# Variants of an antibody Fv against a Chloroflexota chorismate mutase

The target was chorismate mutase from Chloroflexota: MLMAVRGVRGATTVRANDGKAIFDATAELLRILTELNGLRADDIGYVWFTVTPDLDAAFPADAARVGLGWTDVPLICGREIPVPGALDMCVRVLIAWNTSKTQKEIRHAFLRGAKALRPAWAVDLPNDGRKGER

The starting Fv, numbered sequentially along its heavy (H:) and light (L:) chains, was: VH: QVQLVQSGAEVKKPGASVKVSCKAFGYDFLYQRVHWVRQAPGQGLEWVGWIKPANGKTRYAQKFQGRVTMTRDTSISTAYMELSRLRSDDTAVYYCARYLYEEGIAKNSWGQGTMVTVSS VL: DIQMTQSPSSVSASVGDRVTIACQASQYVSSWLNWYQQRPGKAPQLLIYKASNLQSGVPSRFSGSGSGTDFTLTINSLQPEDFATYYCQQHKGDAWTFGGGTKLEIK

Structure prediction before any mutation:
Amino acid sequence: MLMAVRGVRGATTVRANDGKAIFDATAELLRILTELNGLRADDIGYVWFTVTPDLDAAFPADAARVGLGWTDVPLICGREIPVPGALDMCVRVLIAWNTSKTQKEIRHAFLRGAKALRPAWAVDLPNDGRKGER
Amino acid sequence: QVQLVQSGAEVKKPGASVKVSCKAFGYDFLYQRVHWVRQAPGQGLEWVGWIKPANGKTRYAQKFQGRVTMTRDTSISTAYMELSRLRSDDTAVYYCARYLYEEGIAKNSWGQGTMVTVSS
Amino acid sequence: DIQMTQSPSSVSASVGDRVTIACQASQYVSSWLNWYQQRPGKAPQLLIYKASNLQSGVPSRFSGSGSGTDFTLTINSLQPEDFATYYCQQHKGDAWTFGGGTKLEIK
């Protein structure tokens, strides 16, 4: 069975520029992406995060390393390009995943306020827009 | 269907304050800035400021510094603009608006406007 | 503090005419310039974004051009519904600035 590197995309929003809030929102995103695709850390080549300029209280990569136990996965965080009018408080992720799946079989996930960015890849969660939303 | 629904018209005396509300429907209120823009009768559009609903951070036009306060209540998806020490030249329609630009697409919505009349 | 100078302040024109409206920024704004149409008694509506992109549902007789500091809105073959006031607006920085407006009136 031939393996290829496929890109897995995700995005979410964070309610506050706070280390725990960034960690929890990012971990939620990664767990959804893991569930949708069947990700295993051993099959991930690297993960690239970006954050909008209003998020600087923690590295989103901590959610992968500490939250999901991806201690051997190469992780990098960057500042998102500050395009005028862009969405606020947003964490974006790109995962390089070794898999036998085709690119169109990959399940992307855009959560919370980030659903506005890619409606076709939006994933609704039970507590969207309510108390308890992370 | 994105909507921004504003509070009703207000008549105030000079020296008073006014607080206009703007309730958002159909999009995630927390992560798109709410702008306030006013228009005096027969005049052009004048930007007042913005608020980030998620954290309450604001920016005001220099002309309004010290007289305007923008707040929000995230539990009811509502933004507020309060203008104090009103003068007759504050008579205007006050609009709330949102603007999102991502991936080559713009999304823009305006409230219906709130007439604020300041007269003795 | 970016000033937007819009000209002319008013235009009198007939159905079928071509109208050009100019907008000049006091500082470089790249292409972060929008055009709005405002009908009497209504809120503004986005017409063109990022200098030259038509908003969904906007007729192709509208076009925008320019970058940097000099921008133009052109309306080809005016229709009765086009008689309104037009505003340019920069959003390169955190603050918005509007032009003074151009009132387009039927001749």
């Amino acid at each position: 069975m031939l393996m290829a590197v496929r890109g897995v995309r995700g995005a979410t929003t964070v309610r506050a520029n706070d280390g725990k809030a960034i960690f929890d929102a990012t971990a939620e995103l990664l767990r959804i992406l893991t569930e949708l695709n069947g990700l295993r850390a051993d099959d991930i080549g690297y993960v690239w995060f970006t954050v909008t300029p209003d998020l600087d209280a923690a590295f989103p990569a901590d959610a992968a390393r500490v939250g999901l136990g991806w201690t051997d996965v190469p992780l990098i965080c960057g500042r998102e390009i500050p395009v005028p009018g862009a969405l606020d408080m947003c964490v974006r992720v790109l995962i390089a995943w070794n898999t036998s799946k085709t690119q169109k079989e990959i399940r992307h996930a855009f959560l919370r306020g980030a659903k506005a960015l890619r409606p076709a890849w939006a994933v609704d969660l039970p507590n969207d827009g309510r108390k308890g939303e992370r | 269907q994105v909507q921004l629904v504003q509070s009703g018209a207000e008549v105030k005396k000079p020296g008073a304050s006014v607080k206009v509300s703007c309730k958002a429907f159909g999009y995630d209120f927390l992560y798109q800035r709410v702008h306030w823009v006013r228009q005096a009768p027969g005049q052009g559009l004048e930007w007042v400021g913005w608020i980030k609903p998620a954290n309450g951070k604001t920016r005001y036009a220099q002309k309004f510094q010290g007289r305007v306060t923008m707040t929000r209540d995230t539990s009811i998806s509502t933004a507020y603009m309060e203008l104090s020490r009103l003068r007759s030249d504050d008579t205007a329609v006050y609009y709330c608006a949102r603007y999102l630009y991502e991936e080559g697409i713009a999304k823009n919505s305006w409230g219906q406007g709130t007439m604020v009349t300041v007269s003795s | 503090d970016i000033q937007m100078t819009q000209s002319p302040s008013s235009v009198s024109a007939s159905v079928g005419d071509r109208v050009t409206i100019a907008c000049q920024a006091s500082q470089y704004v790249s292409s972060w310039l929008n055009w709005y149409q405002q009908r009497p008694g209504k809120a503004p509506q986005l017409l063109i974004y990022k200098a030259s992109n038509l908003q969904s549902g906007v007729p192709s007789r509208f076009s925008g051009s320019g970058s940097g500091t000099d921008f133009t809105l052109t309306i080809n073959s005016l229709q009765p519904e086009d008689f309104a006031t037009y505003y340019c607006q920069q959003h390169k920085g955190d603050a918005w600035t509007f032009g003074g407006g151009t009132k387009l009136e039927i001749k």

All structures and binding outcomes described here were predicted by computer rather than measured.

## L:H91->V

The mutation L:H91->V left predicted binding about the same. In CDR-L3, the histidine had rested against target P84, which the smaller valine only grazed. New contacts from H:Y99 to target G85 and from H:L100 to target L117 may have compensated. The starting design was retained.

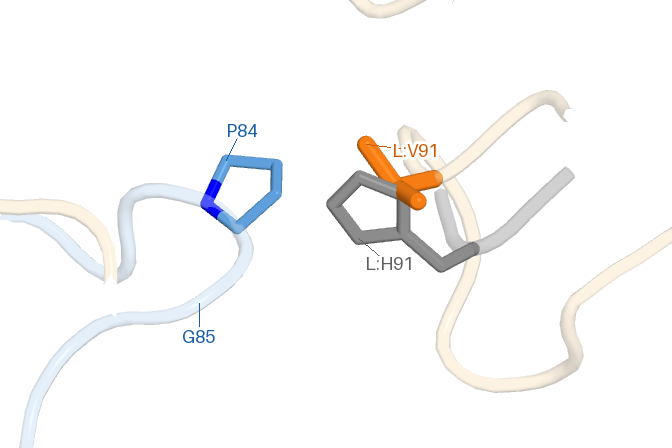
L:H91->V beside target P84 and G85, with the old side chain in gray, the new one in orange and target residues in blue. Throughout, dashed lines are the polar contacts of just the one model drawn; only those that persist from model to model count as bonds in the text.

## H:L30->V, H:L100->V and H:E102->Q

Computed binding went down sharply with H:L30->V, H:L100->V and H:E102->Q. In CDR-H3, H:E102 had formed a salt bridge with target R92, hydrogen-bonded to the L87 backbone and touched A86 and L117. The neutral glutamine kept only the L117 contact. H:V100 still met L87, but H:V30 scarcely reached R15, and H:Y31 lost L87. The missing charge pair was a plausible cause, although this mutant did not isolate it.

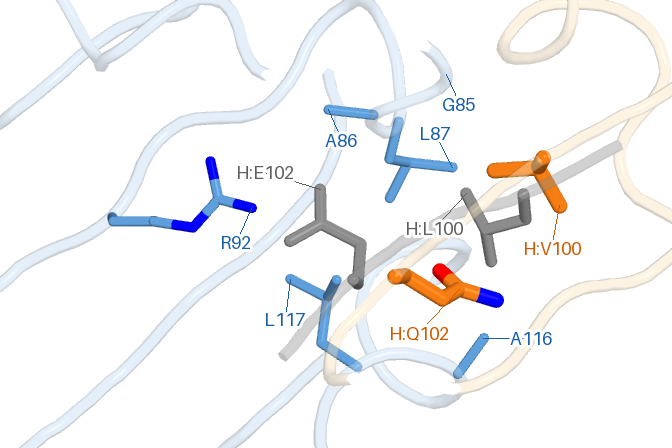
H:E102->Q and H:L100->V near target A86, L87, R92 and L117.

## H:K52->Y and H:A54->Y

The calculation disfavored the CDR-H2 pair H:K52->Y and H:A54->Y. H:Y52 lay against target D88 and M89 but could not replace the lysine's salt bridge to target D54. H:Y54 exchanged the alanine's M89 contact for T13, V14 and R15, including a backbone hydrogen bond to R15. Meanwhile, H:L30 lost R15, and H:Y31 lost both L87 and its backbone hydrogen bond with D88, suggesting that the added rings crowded CDR-H1.

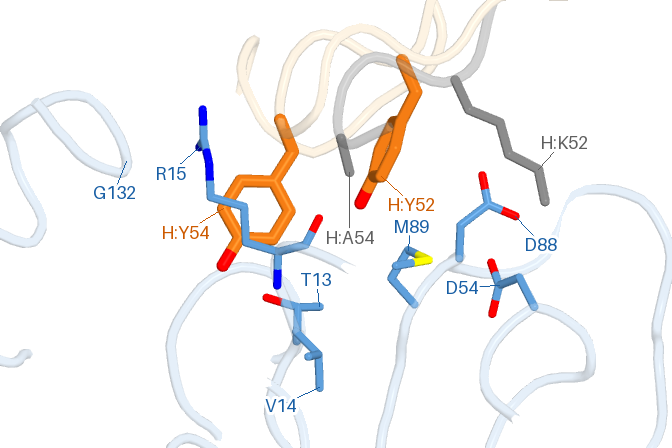
H:K52->Y and H:A54->Y among target T13, V14, R15, D54, D88 and M89.

## H:A54->Q and L:W32->Y

Predicted affinity rose with H:A54->Q and L:W32->Y. The glutamine preserved the contact with target M89 and was long enough to hydrogen-bond to the R15 backbone, while H:K52 also gained M89. In CDR-L1, tyrosine covered target V83 and P84 as tryptophan had. The added hydrogen bond offered a reasonable explanation, but neither mutation was tested alone. Both were carried forward in the best design so far.

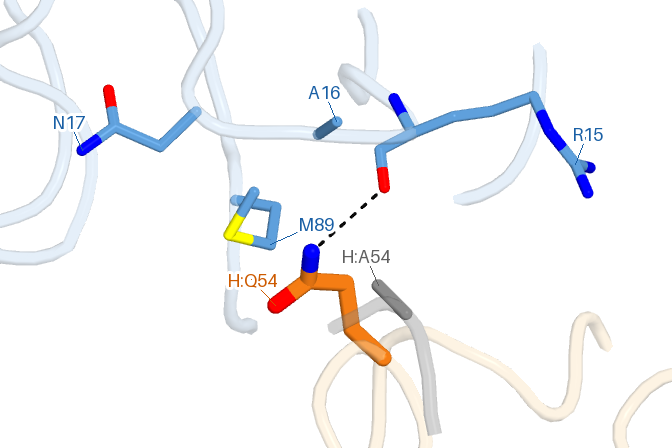
H:A54->Q beside target R15, A16, N17 and M89.

## H:K52->L

On its own, H:K52->L was predicted to weaken binding greatly. Leucine still touched target D88, but the salt bridge to D54 and the contact with M89 disappeared. The effect spread: H:Q54 lost M89, and H:Y31 lost L87 and its backbone bond with D88. Since the tyrosine mutant had shown similar losses, the lysine's positive charge probably helped seat both loops beside these target aspartates.

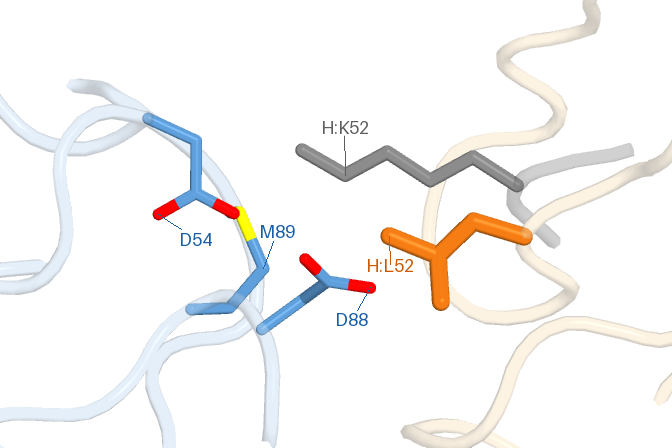
H:K52->L near target D54, D88 and M89.

## H:Y31->N and H:Q32->I

The CDR-H1 mutations H:Y31->N and H:Q32->I were strongly disfavored. The tyrosine had spanned target T13, V14, R15, L87, M89 and G113. Asparagine kept the backbone bond with D88 and added a hydrogen bond to T13, but covered only T13 and L87. H:I32 sat closer to L87 than the glutamine had, while H:K52 lost M89. These local gains apparently could not replace the broad surface of an aromatic ring, though the mutations were not separated.

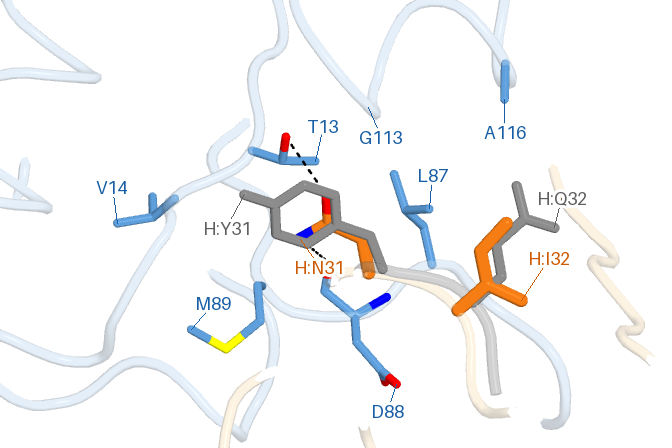
H:Y31->N and H:Q32->I among target T13, V14, L87, D88, M89 and G113.

## H:F29->D

With H:F29->D, predicted affinity fell. The phenylalanine had made no persistent contact with the target, and the aspartate only brushed R134. Elsewhere, H:Y27 gained K115 and H:L100 gained A116, while H:K52 lost D88 and M89. Direct contacts explained little here. A phenylalanine at this point in CDR-H1 commonly faces into the antibody core, so a charge may have unsettled the loop.

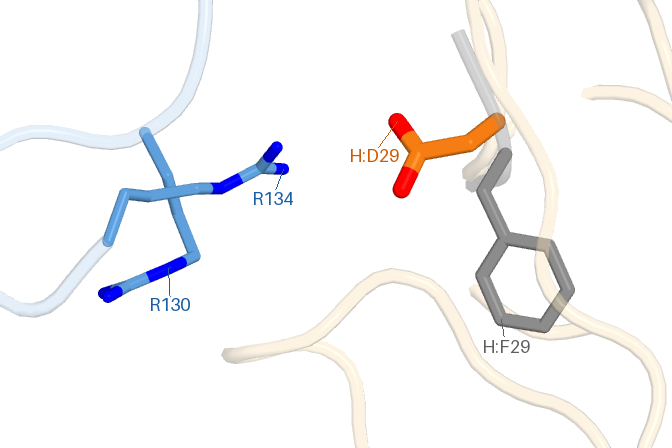
H:F29->D with target R130 and R134.

## H:E103->V

The calculation favored H:E103->V in CDR-H3. The glutamate's salt bridge to target R118 was lost, and valine found no stable partner. Its neighbor H:E102 also gave up A86 and the hydrogen bond to the L87 backbone. The contacts therefore did not explain the gain, although an exposed salt bridge can contribute little once the cost of displacing water is paid. This mutant became the best design so far.

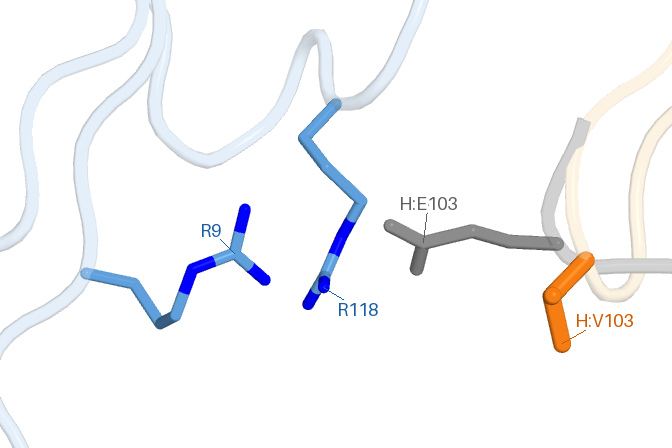
H:E103->V near target R9 and R118.

## H:Q32->D, H:Y101->N and L:D94->R

Combining H:Q32->D, H:Y101->N and L:D94->R brought a large fall in computed binding. In CDR-H3, asparagine kept the backbone bond with target G85 and added a hydrogen bond to the P84 backbone, but lost the tyrosine's contact with V83. H:D32 placed a charge at the edge of the nonpolar L87, which H:Y31 no longer touched. L:R94, like the aspartate before it, had no lasting target contact. Poorer nonpolar packing may have contributed, but no single mutation could be blamed.

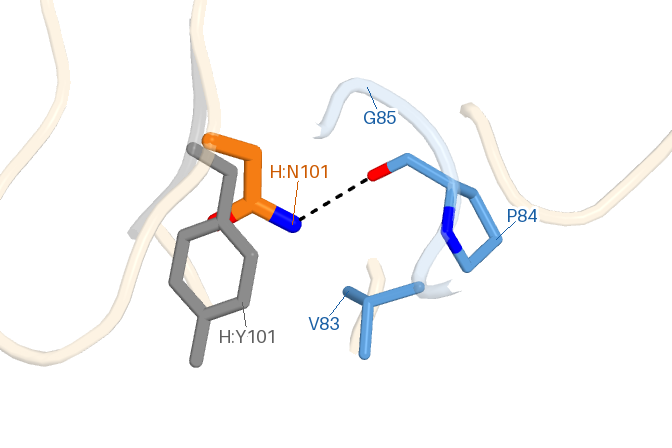
H:Y101->N beside target V83, P84 and G85.

## H:R33->I and H:Y101->K

Together, H:R33->I and H:Y101->K were expected to hurt binding severely. In CDR-H1, isoleucine traded the arginine's salt bridge to target D88 for a contact with G85. The Fv shifted on the target, H:K52 switched its salt bridge from D54 to D88, and H:Y31 lost R15. H:K101 retained the V83 and G85 interactions and added A86, and H:E102 regained A86 and its L87 hydrogen bond. The pattern suggested disrupted charge pairing around D88, without excluding a cost from removing the H:Y101 ring.

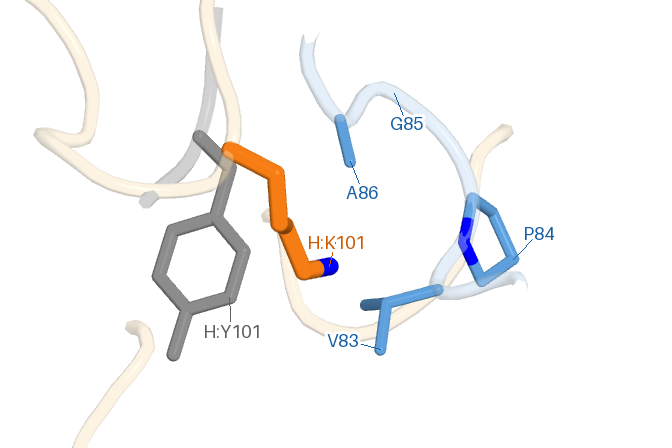
H:Y101->K alongside target V83, P84, G85 and A86.

## H:E102->D, L:Y32->L and L:G93->T

Computed binding went up with H:E102->D, L:Y32->L and L:G93->T. The shorter acid preserved the salt bridge to target R92 and the contact with L117. Nearby, H:L100 gained L117 and H:V103 formed a backbone hydrogen bond to R118. L:L32 kept V83 but released P84, L:T93 lightly touched P84, and L:H91 replaced its packing against that proline with a hydrogen bond to its backbone. The loops may have settled into a closer fit, though the credit could not be divided. All three mutations entered the best design so far.

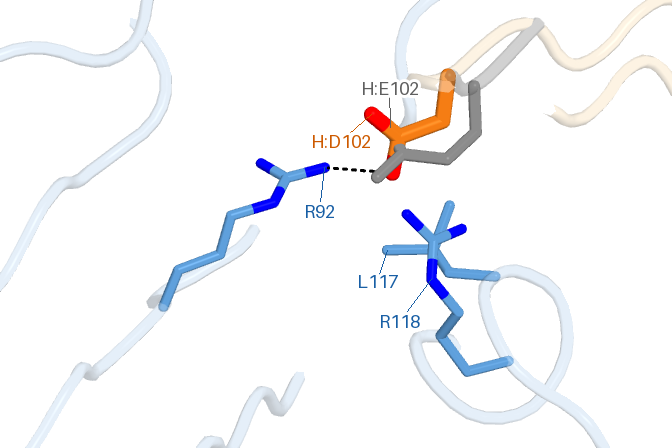
H:E102->D near target R92, L117 and R118.

## H:G26->K

Predicted affinity was essentially unchanged by H:G26->K. Neither residue engaged the target consistently from this edge of CDR-H1. H:D28 gained a hydrogen bond to the backbone of target G113, to no evident advantage, and the mutation was not kept.

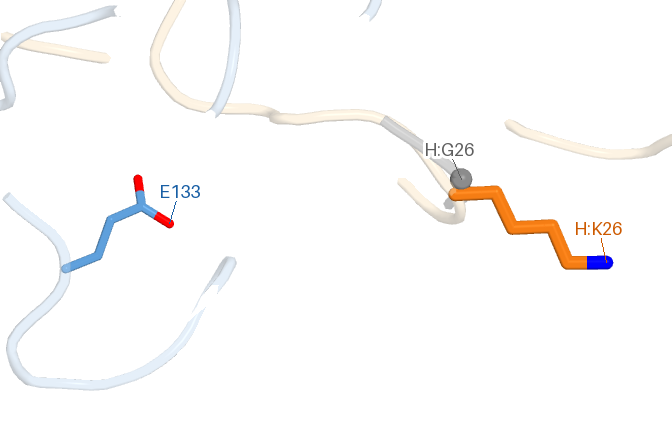
H:G26->K with target E133.

## H:D28->H, H:Y99->Q and H:D102->Q

The mutant carrying H:D28->H, H:Y99->Q and H:D102->Q was predicted to bind more weakly. Histidine added target R112 and E133 to the existing G113 contact, and H:Q99 remained as marginal to G85 as the tyrosine had been. H:Q102 kept L117 but lost the R92 salt bridge, and the bond from H:V103 to R118 also vanished. This again pointed to the value of an acid facing R92, although again other mutations accompanied the glutamine.

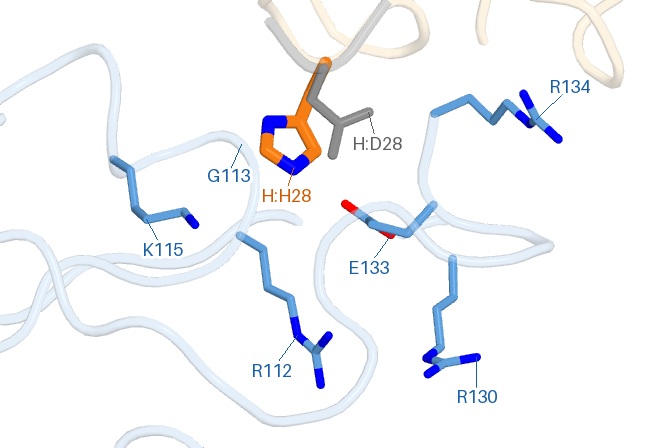
H:D28->H near target R112, G113, K115 and E133.

## H:D28->E and H:L30->E

The calculation was largely indifferent to H:D28->E and H:L30->E. H:E28 reached target R112 as well as G113, but approached the like charges of D128 and E133. H:E30 met R134 in place of R15, and H:Y31 lost G113. Gains and penalties may have cancelled, and neither mutation was retained.

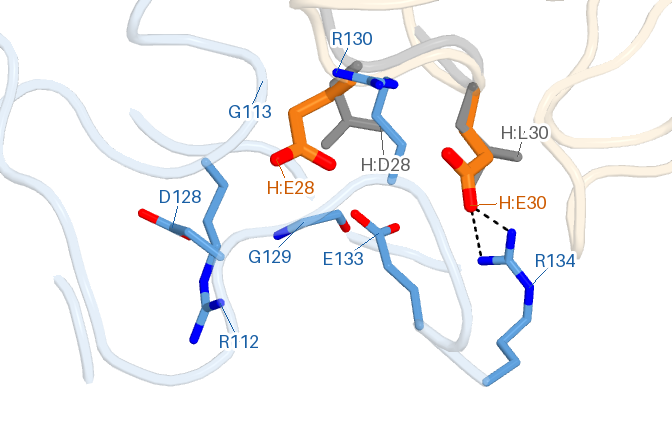
H:D28->E and H:L30->E among target R112, G113, D128, E133 and R134.

## H:I105->L and L:T93->Q

Computed binding held roughly steady with H:I105->L and L:T93->Q. In CDR-H3, isoleucine had skimmed target A116 through P119, whereas leucine settled against L117. L:Q93 stayed at the fringe of P84, while L:L32 and L:D94 both gained contact with that proline. The extra packing brought no clear predicted benefit, so the best design so far stood.

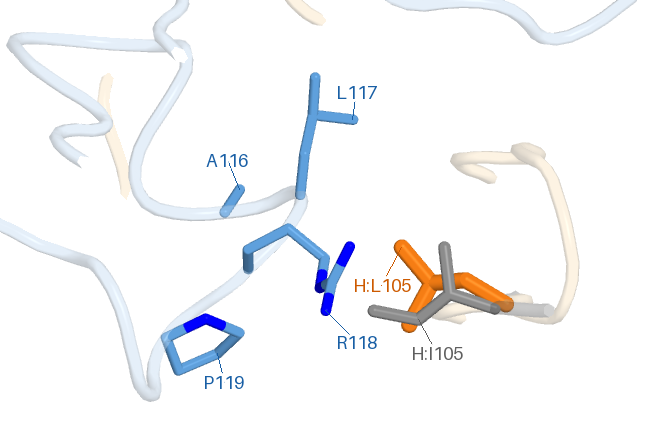
H:I105->L beside target A116, L117, R118 and P119.

## The final design and the target's preferences

The best design overall was: VH: QVQLVQSGAEVKKPGASVKVSCKAFGYDFLYQRVHWVRQAPGQGLEWVGWIKPQNGKTRYAQKFQGRVTMTRDTSISTAYMELSRLRSDDTAVYYCARYLYDVGIAKNSWGQGTMVTVSS VL: DIQMTQSPSSVSASVGDRVTIACQASQYVSSLLNWYQQRPGKAPQLLIYKASNLQSGVPSRFSGSGSGTDFTLTINSLQPEDFATYYCQQHKTDAWTFGGGTKLEIK

It differed from the start by H:A54->Q, H:E102->D, H:E103->V, L:W32->L (by way of tyrosine) and L:G93->T. Its predicted binding was far stronger, and its interface was modelled with confidence.

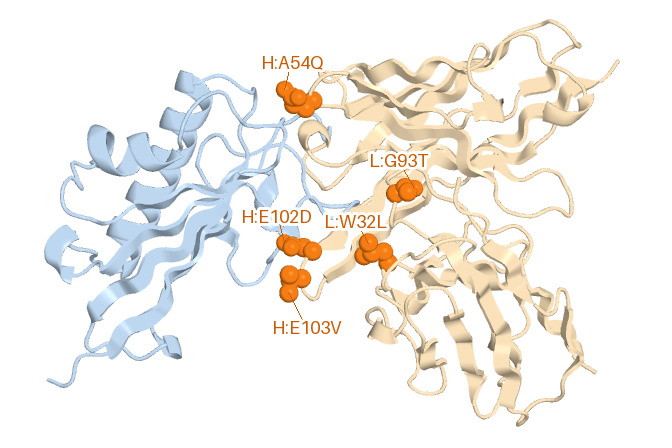
The final complex, with the target in pale blue, the Fv in pale orange and the side chains that differ from the start as orange spheres.

The predictions favored complementary charges at specific sites: lysine at H:52 facing target D54, arginine at H:33 facing D88, and an acid at H:102 facing R92. Only the lysine was tested by a single mutation. They also favored keeping tyrosine at H:31, across the patch formed by T13 to R15, L87 and M89, and at H:101 against V83, together with the backbone bonds of these residues to D88 and G85, respectively.

Around this core, the preferred design placed glutamine at H:54 to reach the R15 backbone, leucine at H:100 against L87, A116 and L117, and leucine at L:32 against V83. Valine was favored over glutamate at H:103, so not every salt bridge was worth keeping. The substitutions tried at H:26, H:105 and L:91 came with little predicted change. The calculations argued against neutralizing the central charge pairs, replacing the interface tyrosines with small polar residues, loading CDR-H2 with aromatic rings, or putting an acid in place of H:F29.